# Designing a minibinder against a helical face of a HEPN protein

The chemical problem at this site was to grip a helical surface on which tyrosine and histidine rings lie among arginines, glutamates and small polar groups. A partner has to cover the exposed carbon while leaving the polar atoms with hydrogen bonds or access to water. The target was a HEPN domain-containing protein from a Chloroflexota bacterium, and the binder was a helical miniprotein of 68 residues. All structures and binding outcomes described here were computed, and none was measured.

Target sequence: MSVEPSAIEIRRLTGVARRELADAAIPGLSPDGSFEHAYVAALTAATILIRAHGERIHGPEHHRLTFVRLGELANGRWAGSANYFQHCRVRRNRSMYDQAGGVSAAEAGELRVQAEQLLAEVRAWLRAERPGLSS

Starting binder: MKEWFERLEKSDFNSSDKEILRKILKDLEKAKTKEALKKIFEEKGFGLTKEAYLFFNKAFQSVLKELE

Structure prediction before any mutation:
Amino acid sequence: MSVEPSAIEIRRLTGVARRELADAAIPGLSPDGSFEHAYVAALTAATILIRAHGERIHGPEHHRLTFVRLGELANGRWAGSANYFQHCRVRRNRSMYDQAGGVSAAEAGELRVQAEQLLAEVRAWLRAERPGLSS
Amino acid sequence: MKEWFERLEKSDFNSSDKEILRKILKDLEKAKTKEALKKIFEEKGFGLTKEAYLFFNKAFQSVLKELE
Repeated sequence: MSVEPSAIEIRRLTGVARRELADAAIPGLSPDGSFEHAYVAALTAATILIRAHGERIHGPEHHRLTFVRLGELANGRWAGSANYFQHCRVRRNRSMYDQAGGVSAAEAGELRVQAEQLLAEVRAWLRAERPGLSS
Repeated sequence: MKEWFERLEKSDFNSSDKEILRKILKDLEKAKTKEALKKIFEEKGFGLTKEAYLFFNKAFQSVLKELE
């Protein structure tokens, strides 16, 4: 642990994640748009957990490293979720390059559900283990 | 590989997950190199629910270990 966590920063990141989840659910949004918002929400929720542990991830591959760290923290409590989000990261990258079709509505819906669950779990963890940071 | 196919057919995964996983397990069965395995891991599994993806991940790790 190398950086003091800030309740103000945690609150700001929580707001970002909540807004992205709300945007992912906008009726009529394309599956690609919904997937991207849900992806950013998952990344942000993982970032909250990492920041609450006094850590920051910078530089190249920070998305991949963020999900790696999500899977390691809290004795591996989120290892399964981290593996799933890494899969989603790869899917996102592929949809940007060479696959003509975008993600499906089912893919976007699943990521949104899992991102919502991660955020809720991280917030519950903050209330239980870092109450000075939860708000 | 026969154990993984048996586990799949006994699972309560939905029909879409099972269809995707059957194709993945056939690909894993044919893979003879770590490079082929990594390609499968990186390119397959889209459309799976989280729990079905985790099943794929376990099968992949089992096959990768056997190539050692």

In the starting model, the binder's loop between helices 3 and 4 lay against the target's His87, Arg91, Arg94 and Glu110, while helix 4 reached the target's Gly80, Ser81, Tyr84, His87, Glu110 and Gln114. Each candidate was made from the incumbent, the best design at that point, and compared with it. Every mutation was in the binder, and every residue numbered 80 or above belongs to the target.

## The loop beside the target's His87

Under Gly45→Arg, interaction with the target was predicted to be strongly disfavoured. Gly45 had formed a backbone hydrogen bond with the target's His87, but the arginine variant could not be placed reliably on the target. Glycine tolerates tight spaces and backbone angles that other residues resist, and the loop may have needed either property.

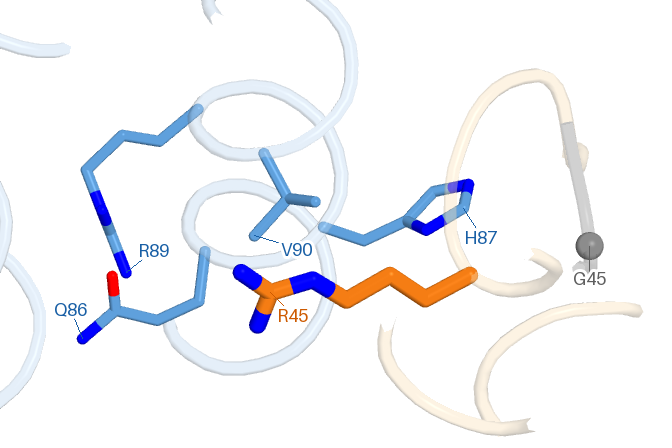
Gly45→Arg is laid onto the earlier pose near the target's Gln86, His87, Arg89 and Val90, with the old residue gray, the new one orange and the target's residues blue. Here and below, any dashes link polar atoms that lie close in one sampled model; the text goes by what most predictions agree on, which may be fewer bonds.

Gly45→Phe was placed far below the incumbent in predicted binding, again without a dependable pose. Since a neutral ring fared as badly as a cation, size or backbone strain seemed a likelier cause than charge. Gly45 stayed.

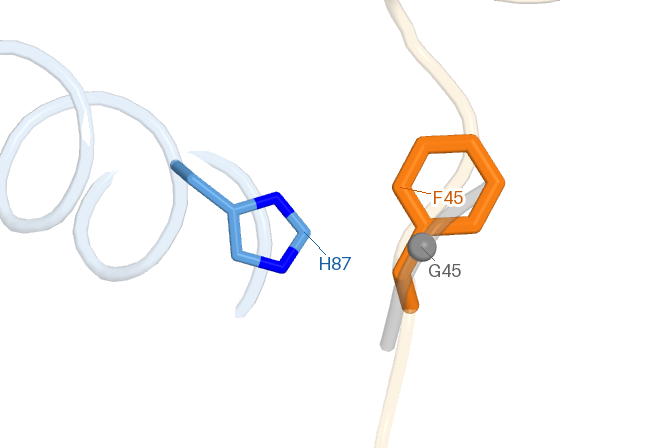
Gly45→Phe is laid onto the earlier pose beside the target's His87.

## Helices 3 and 4 along the target's aromatic patch

Per the model, Glu42→Asn + Tyr53→Phe + Phe55→Leu + Gln61→Glu probably enhanced recognition of the target. Asn42 rested against the target's Val90, where glutamate had only grazed Val90 and Arg94. Phe53, lacking tyrosine's hydroxyl, kept the contacts with Tyr84 and His87 and added Asn83. Glu61 brushed Asn83, and position 55 remained out of steady contact.

Nearby, the binder's Phe41 and Lys44 gained backbone hydrogen bonds with His87, and Phe41 also packed against it, while Phe46 lost its contact with Arg94. The binder appeared to have settled more closely around the histidine, though no single mutation could be credited. All four were carried forward.

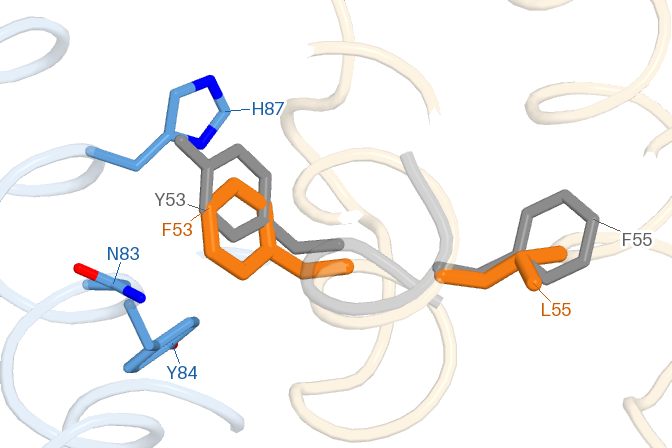
Tyr53→Phe and Phe55→Leu are shown with the target's Asn83, Tyr84 and His87.

Versus the new incumbent, Glu43→Asp + Phe53→Lys + Leu54→Ile + Glu61→Gln was predicted to be much the weaker binder, and its placement was uncertain. Phe53 had covered the target's Asn83, Tyr84 and His87, and Leu54 had sat over Gly80, whereas Glu43 and Glu61 had made only glancing contacts. Replacing the ring with a flexible, charged chain was a plausible cause, but the four changes could not be separated. None was kept.

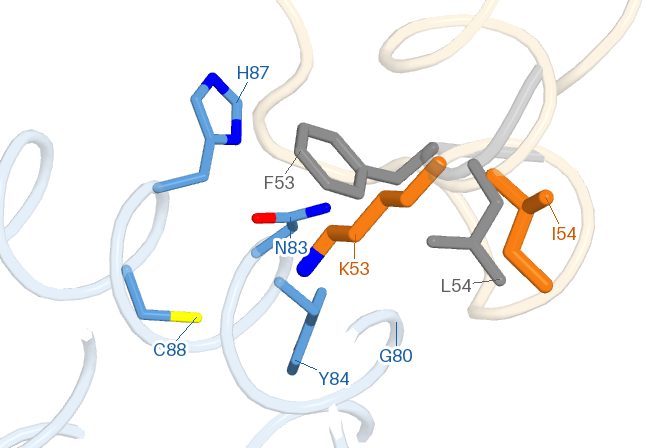
Phe53→Lys and Leu54→Ile are laid onto the earlier pose near the target's Gly80, Asn83, Tyr84, His87 and Cys88.

## Helix 1 and the surroundings of His87

Carrying Trp4→Phe, the binder formed a stronger modelled interaction than the incumbent did. Neither ring in helix 1 made steady contact with the target, so the interface offered no explanation. The smaller ring may have suited the binder's own packing. This candidate became the incumbent.

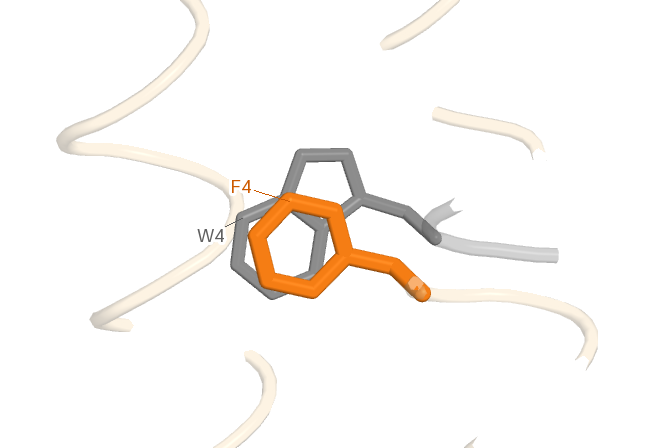
Trp4→Phe is shown, with no target residue near enough to draw.

With Lys44→Ser, the computed interaction was disfavoured. The backbone hydrogen bond between this loop position and the target's His87 survived, so the contacts did not account for the decline. Lysine's length or charge may have helped indirectly, and it was retained.

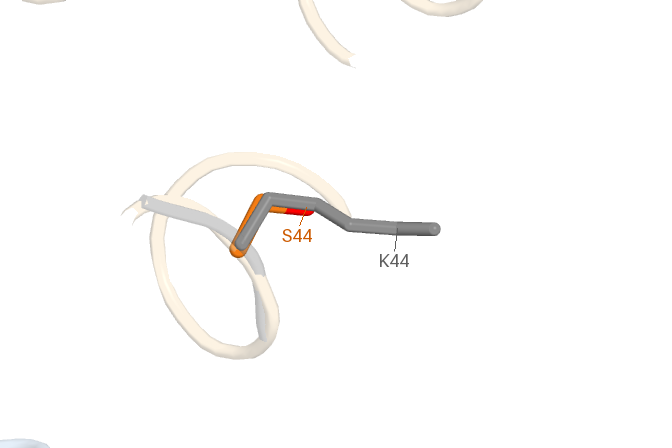
Lys44→Ser is shown, with no target residue within drawing range.

The prediction for Phe41→Asn fell far below the incumbent, with no convincing bound arrangement. Phe41, in helix 3, had both packed against the target's His87 and shared a backbone hydrogen bond with it. A short polar amide could hardly replace the ring's broad nonpolar face. Phe41 stayed.

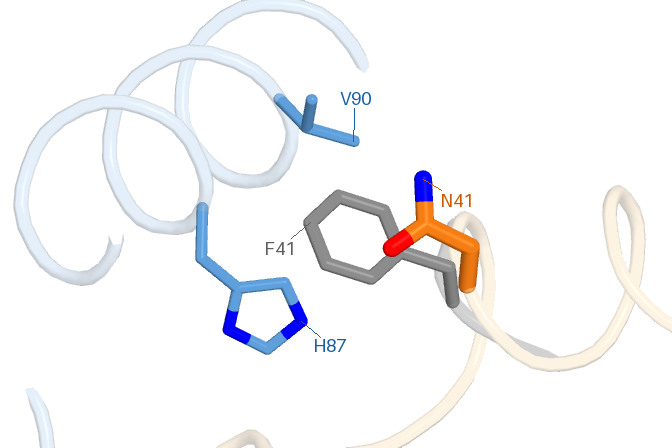
Phe41→Asn is laid onto the earlier pose near the target's His87 and Val90.

According to the model, Phe56→Tyr probably impaired recognition. Both rings at this helix 4 position only skimmed the target's His87, and the variant even gained a contact between the binder's Phe41 and the target's Val90. The added hydroxyl may have been awkward to accommodate, but the contacts showed no clear cause. Phenylalanine was kept.

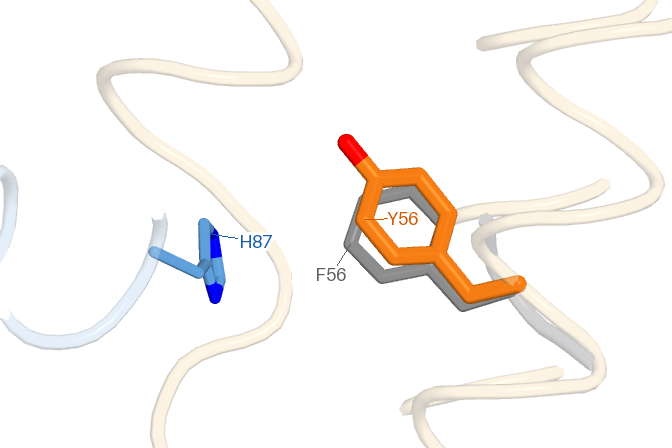
Phe56→Tyr is shown beside the target's His87.

## The loop and its flanking helices

Against the incumbent, Thr49→Ile was expected to be a far weaker binder, and it yielded no trustworthy pose. Thr49 had touched the target's Glu110 only lightly in the incumbent. A threonine just ahead of a helix often caps it through its hydroxyl, which isoleucine lacks, so the cost may have been to the start of helix 4. The mutation was dropped.

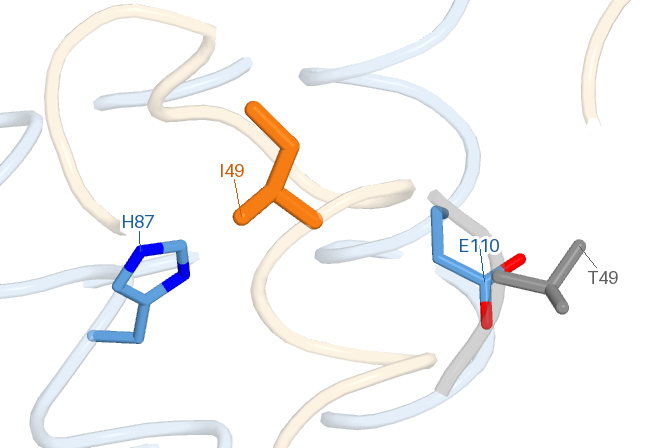
Thr49→Ile is laid onto the earlier pose near the target's His87 and Glu110.

With Phe41→Met, the binder's predicted interaction was much weaker than the incumbent's, and its position on the target became uncertain. Methionine preserved hydrophobicity but gave up the rigid, flat surface that had met the target's His87. Nonpolar character alone appeared insufficient, and Phe41 remained.

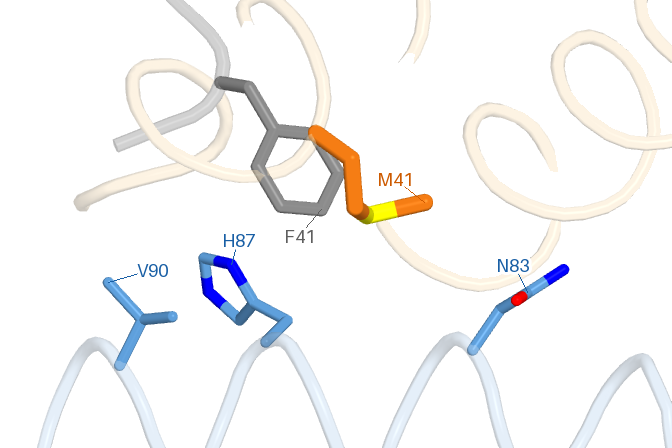
Phe41→Met is shown with the target's Asn83, His87 and Val90.

Under Glu51→Arg, interaction with the target was predicted to be favoured. Neither residue at this helix 4 position made a steady target contact. The charge reversal might have improved longer-range attraction to the target's Glu107 and Glu110, or the binder's own charge balance, but both ideas were conjecture. Arg51 was carried forward.

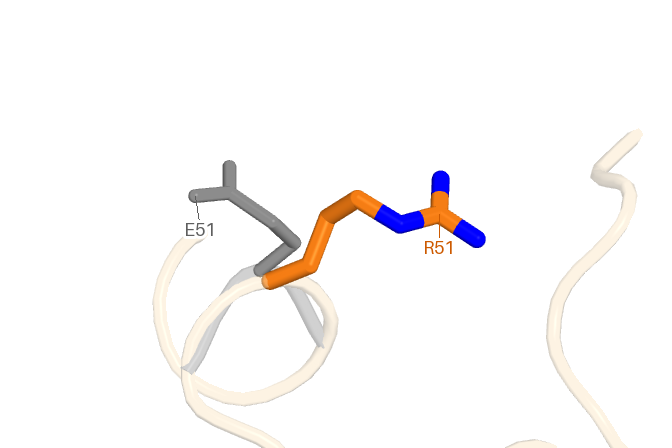
Glu51→Arg is shown, with no target residue close enough to include.

Lys44→Ser, tried again with Arg51 present, ranked below the incumbent in modelled binding. As before, the backbone hydrogen bond with the target's His87 persisted. The repeat supported a preference for lysine without revealing its source, and Lys44 stayed.

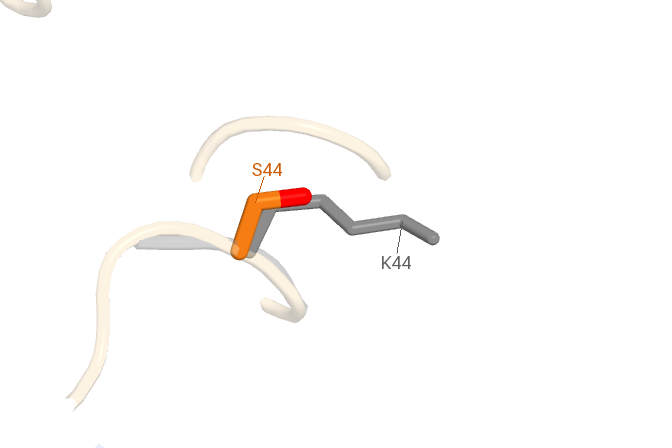
Lys44→Ser is shown in the later background, with no target residue near enough to draw.

Per the model, Phe41→Ile probably impaired recognition severely, leaving no reliable pose in which to examine the contact with the target's His87. A polar amide, a flexible thioether and a branched hydrocarbon had now each fared far worse than phenylalanine. Together they suggested a need for the ring's size and shape, and it was kept.

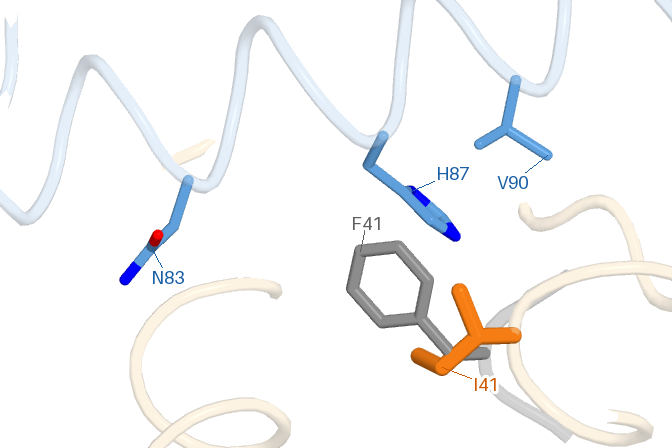
Phe41→Ile is laid onto the earlier pose near the target's Asn83, His87 and Val90.

## Polar residues facing Asn83, Val90 and Arg94

Compared with the incumbent, Asn42→Ser was predicted to be the weaker binder. Asparagine had lain against the target's Val90, whereas serine only brushed Val90 and Arg94, much as the original glutamate had. An amide of intermediate length seemed to fit the valine better, and Asn42 was retained.

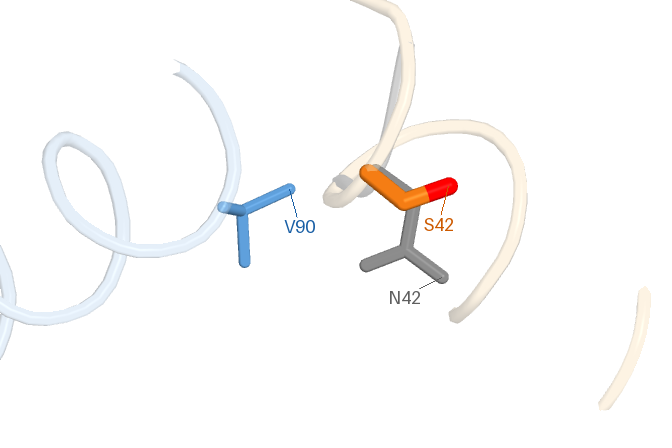
Asn42→Ser is shown beside the target's Val90.

Carrying Asn57→Ser, the binder made a far weaker computed interaction than the incumbent, with no well-defined pose. Asn57, in helix 4, had packed against the target's Asn83. Serine was probably too short to maintain that contact, although an effect on the binder's fold could not be excluded. Asn57 stayed.

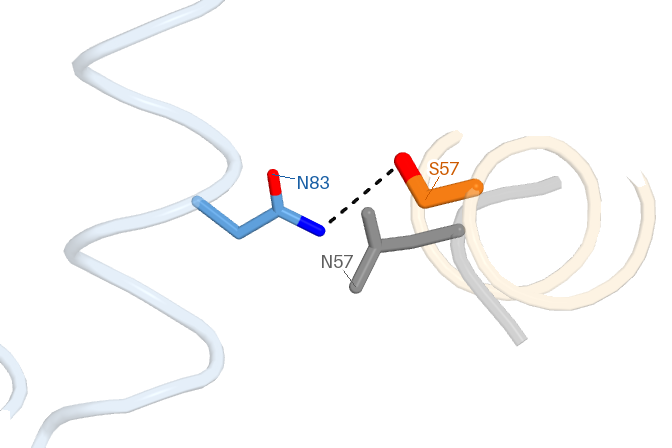
Asn57→Ser is laid onto the earlier pose beside the target's Asn83.

With Glu43→Asp alone, the predicted interaction was disfavoured. Aspartate nevertheless formed a salt bridge with the target's Arg94, which glutamate had merely grazed. Exposed ion pairs often gain little because both partners give up water, and aspartate suits helices less well than glutamate, so the bridge may not have repaid its cost. Glu43 was kept.

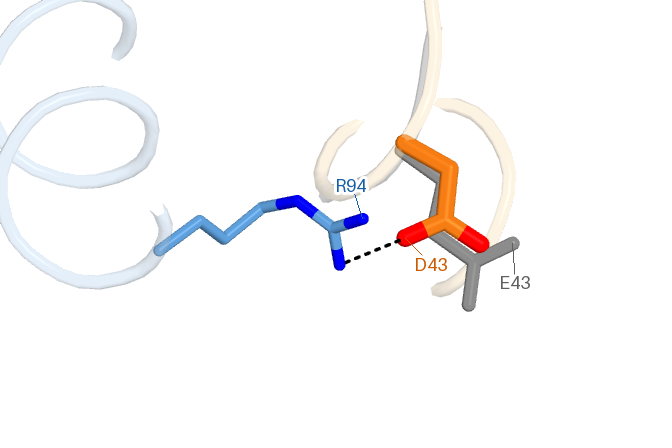
Glu43→Asp is shown with the target's Arg94.

## Helix 2 and the Val90–Arg94 stretch

Ile24→Val was placed above the incumbent in predicted binding. Neither residue in helix 2 touched the target steadily, but the binder's Phe41 gained packing against the target's Gln86, and Phe46 against Val90. Removing one carbon may have let the binder's helices shift and seat those rings more fully. This candidate became the incumbent.

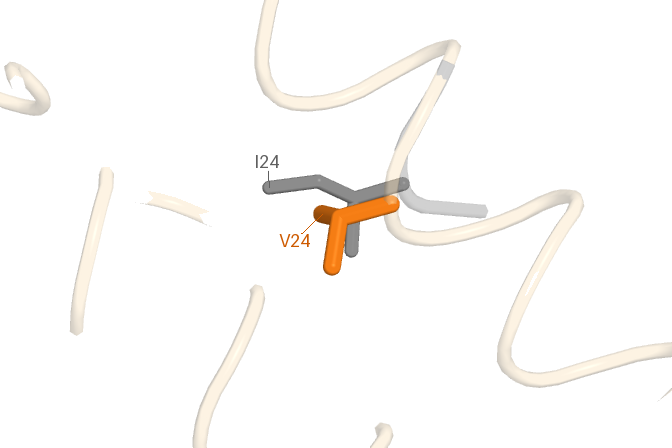
Ile24→Val is shown, with no target residue within drawing range.

In the model, Phe46→Gln probably damaged recognition heavily, and the complex could not be positioned with confidence. From the loop, Phe46 had spanned the target's His87, Val90, Arg91 and Arg94. An aromatic ring can lie against histidine, valine and the long stems of arginines, and a narrow polar amide was presumably a poor substitute. Phe46 stayed.

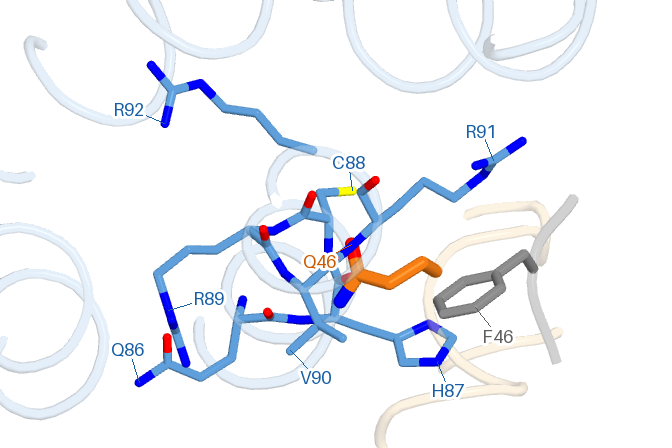
Phe46→Gln is laid onto the earlier pose among the target's Gln86, His87, Cys88, Arg89, Val90, Arg91 and Arg92.

Versus the incumbent, Glu43→Tyr was predicted to be much the weaker binder. Tyrosine did pack against the target's Arg94, where glutamate had made only a light contact, so the contacts did not explain the loss. Both substitutions at this position had engaged Arg94 more closely and fared worse, suggesting that glutamate's value lay elsewhere, perhaps in supporting helix 3. Glu43 was retained.

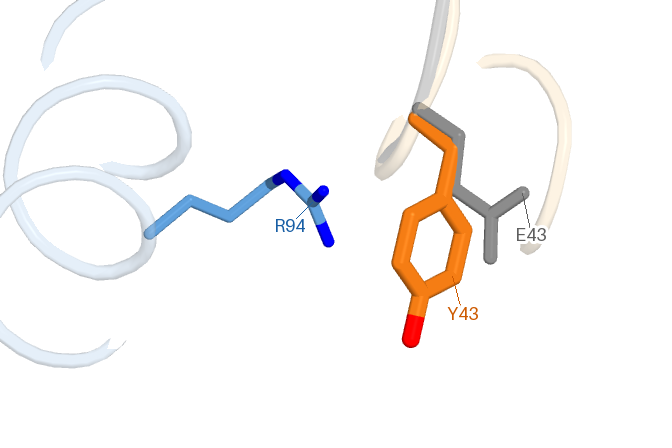
Glu43→Tyr is shown with the target's Arg94.

## The resulting interface

The best design carried Trp4→Phe + Ile24→Val + Glu42→Asn + Glu51→Arg + Tyr53→Phe + Phe55→Leu + Gln61→Glu. Its predicted binding was far better than that of the starting design, and its interface was modelled with confidence.

Final binder: MKEFFERLEKSDFNSSDKEILRKVLKDLEKAKTKEALKKIFNEKGFGLTKRAFLLFNKAFESVLKELE

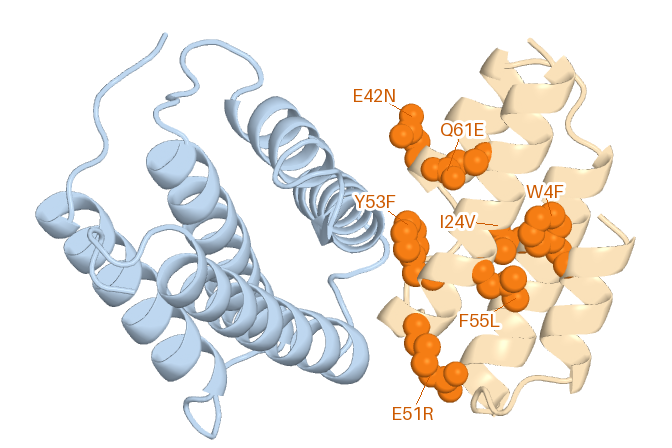
The whole final complex is shown with the target pale blue, the binder pale orange and the side chains that differ from the start as orange spheres.

The predictions favoured an aromatic enclosure around the target's His87. The binder's Phe41 covered Gln86, His87 and Val90, Phe46 extended from His87 across Val90, Arg91 and Arg94, and Phe53 met Asn83, Tyr84 and His87. Support for a ring was direct at positions 41 and 46, while position 53 was changed only in combination.

Around those rings, the predictions favoured glycine at 45, lysine at 44, threonine at 49, and asparagines at 42 and 57 against the target's Val90 and Asn83. Lys50 hydrogen-bonded to the target's Ser81, packed against Tyr84 and Gln114, and shared a backbone hydrogen bond with Glu110, while Leu54 covered Gly80. Neither was tested alone. Away from the contact surface, Phe4, Val24 and Arg51 each improved predicted binding.

The changes to avoid, on these predictions, were bulk at 45, non-aromatic residues at 41 and 46, serine at 42, 44 or 57, isoleucine at 49, tyrosine at 56, and trading Glu43 for a closer contact with Arg94. The modelled target favoured well-seated rings around His87, with the loop and its polar neighbours preserved.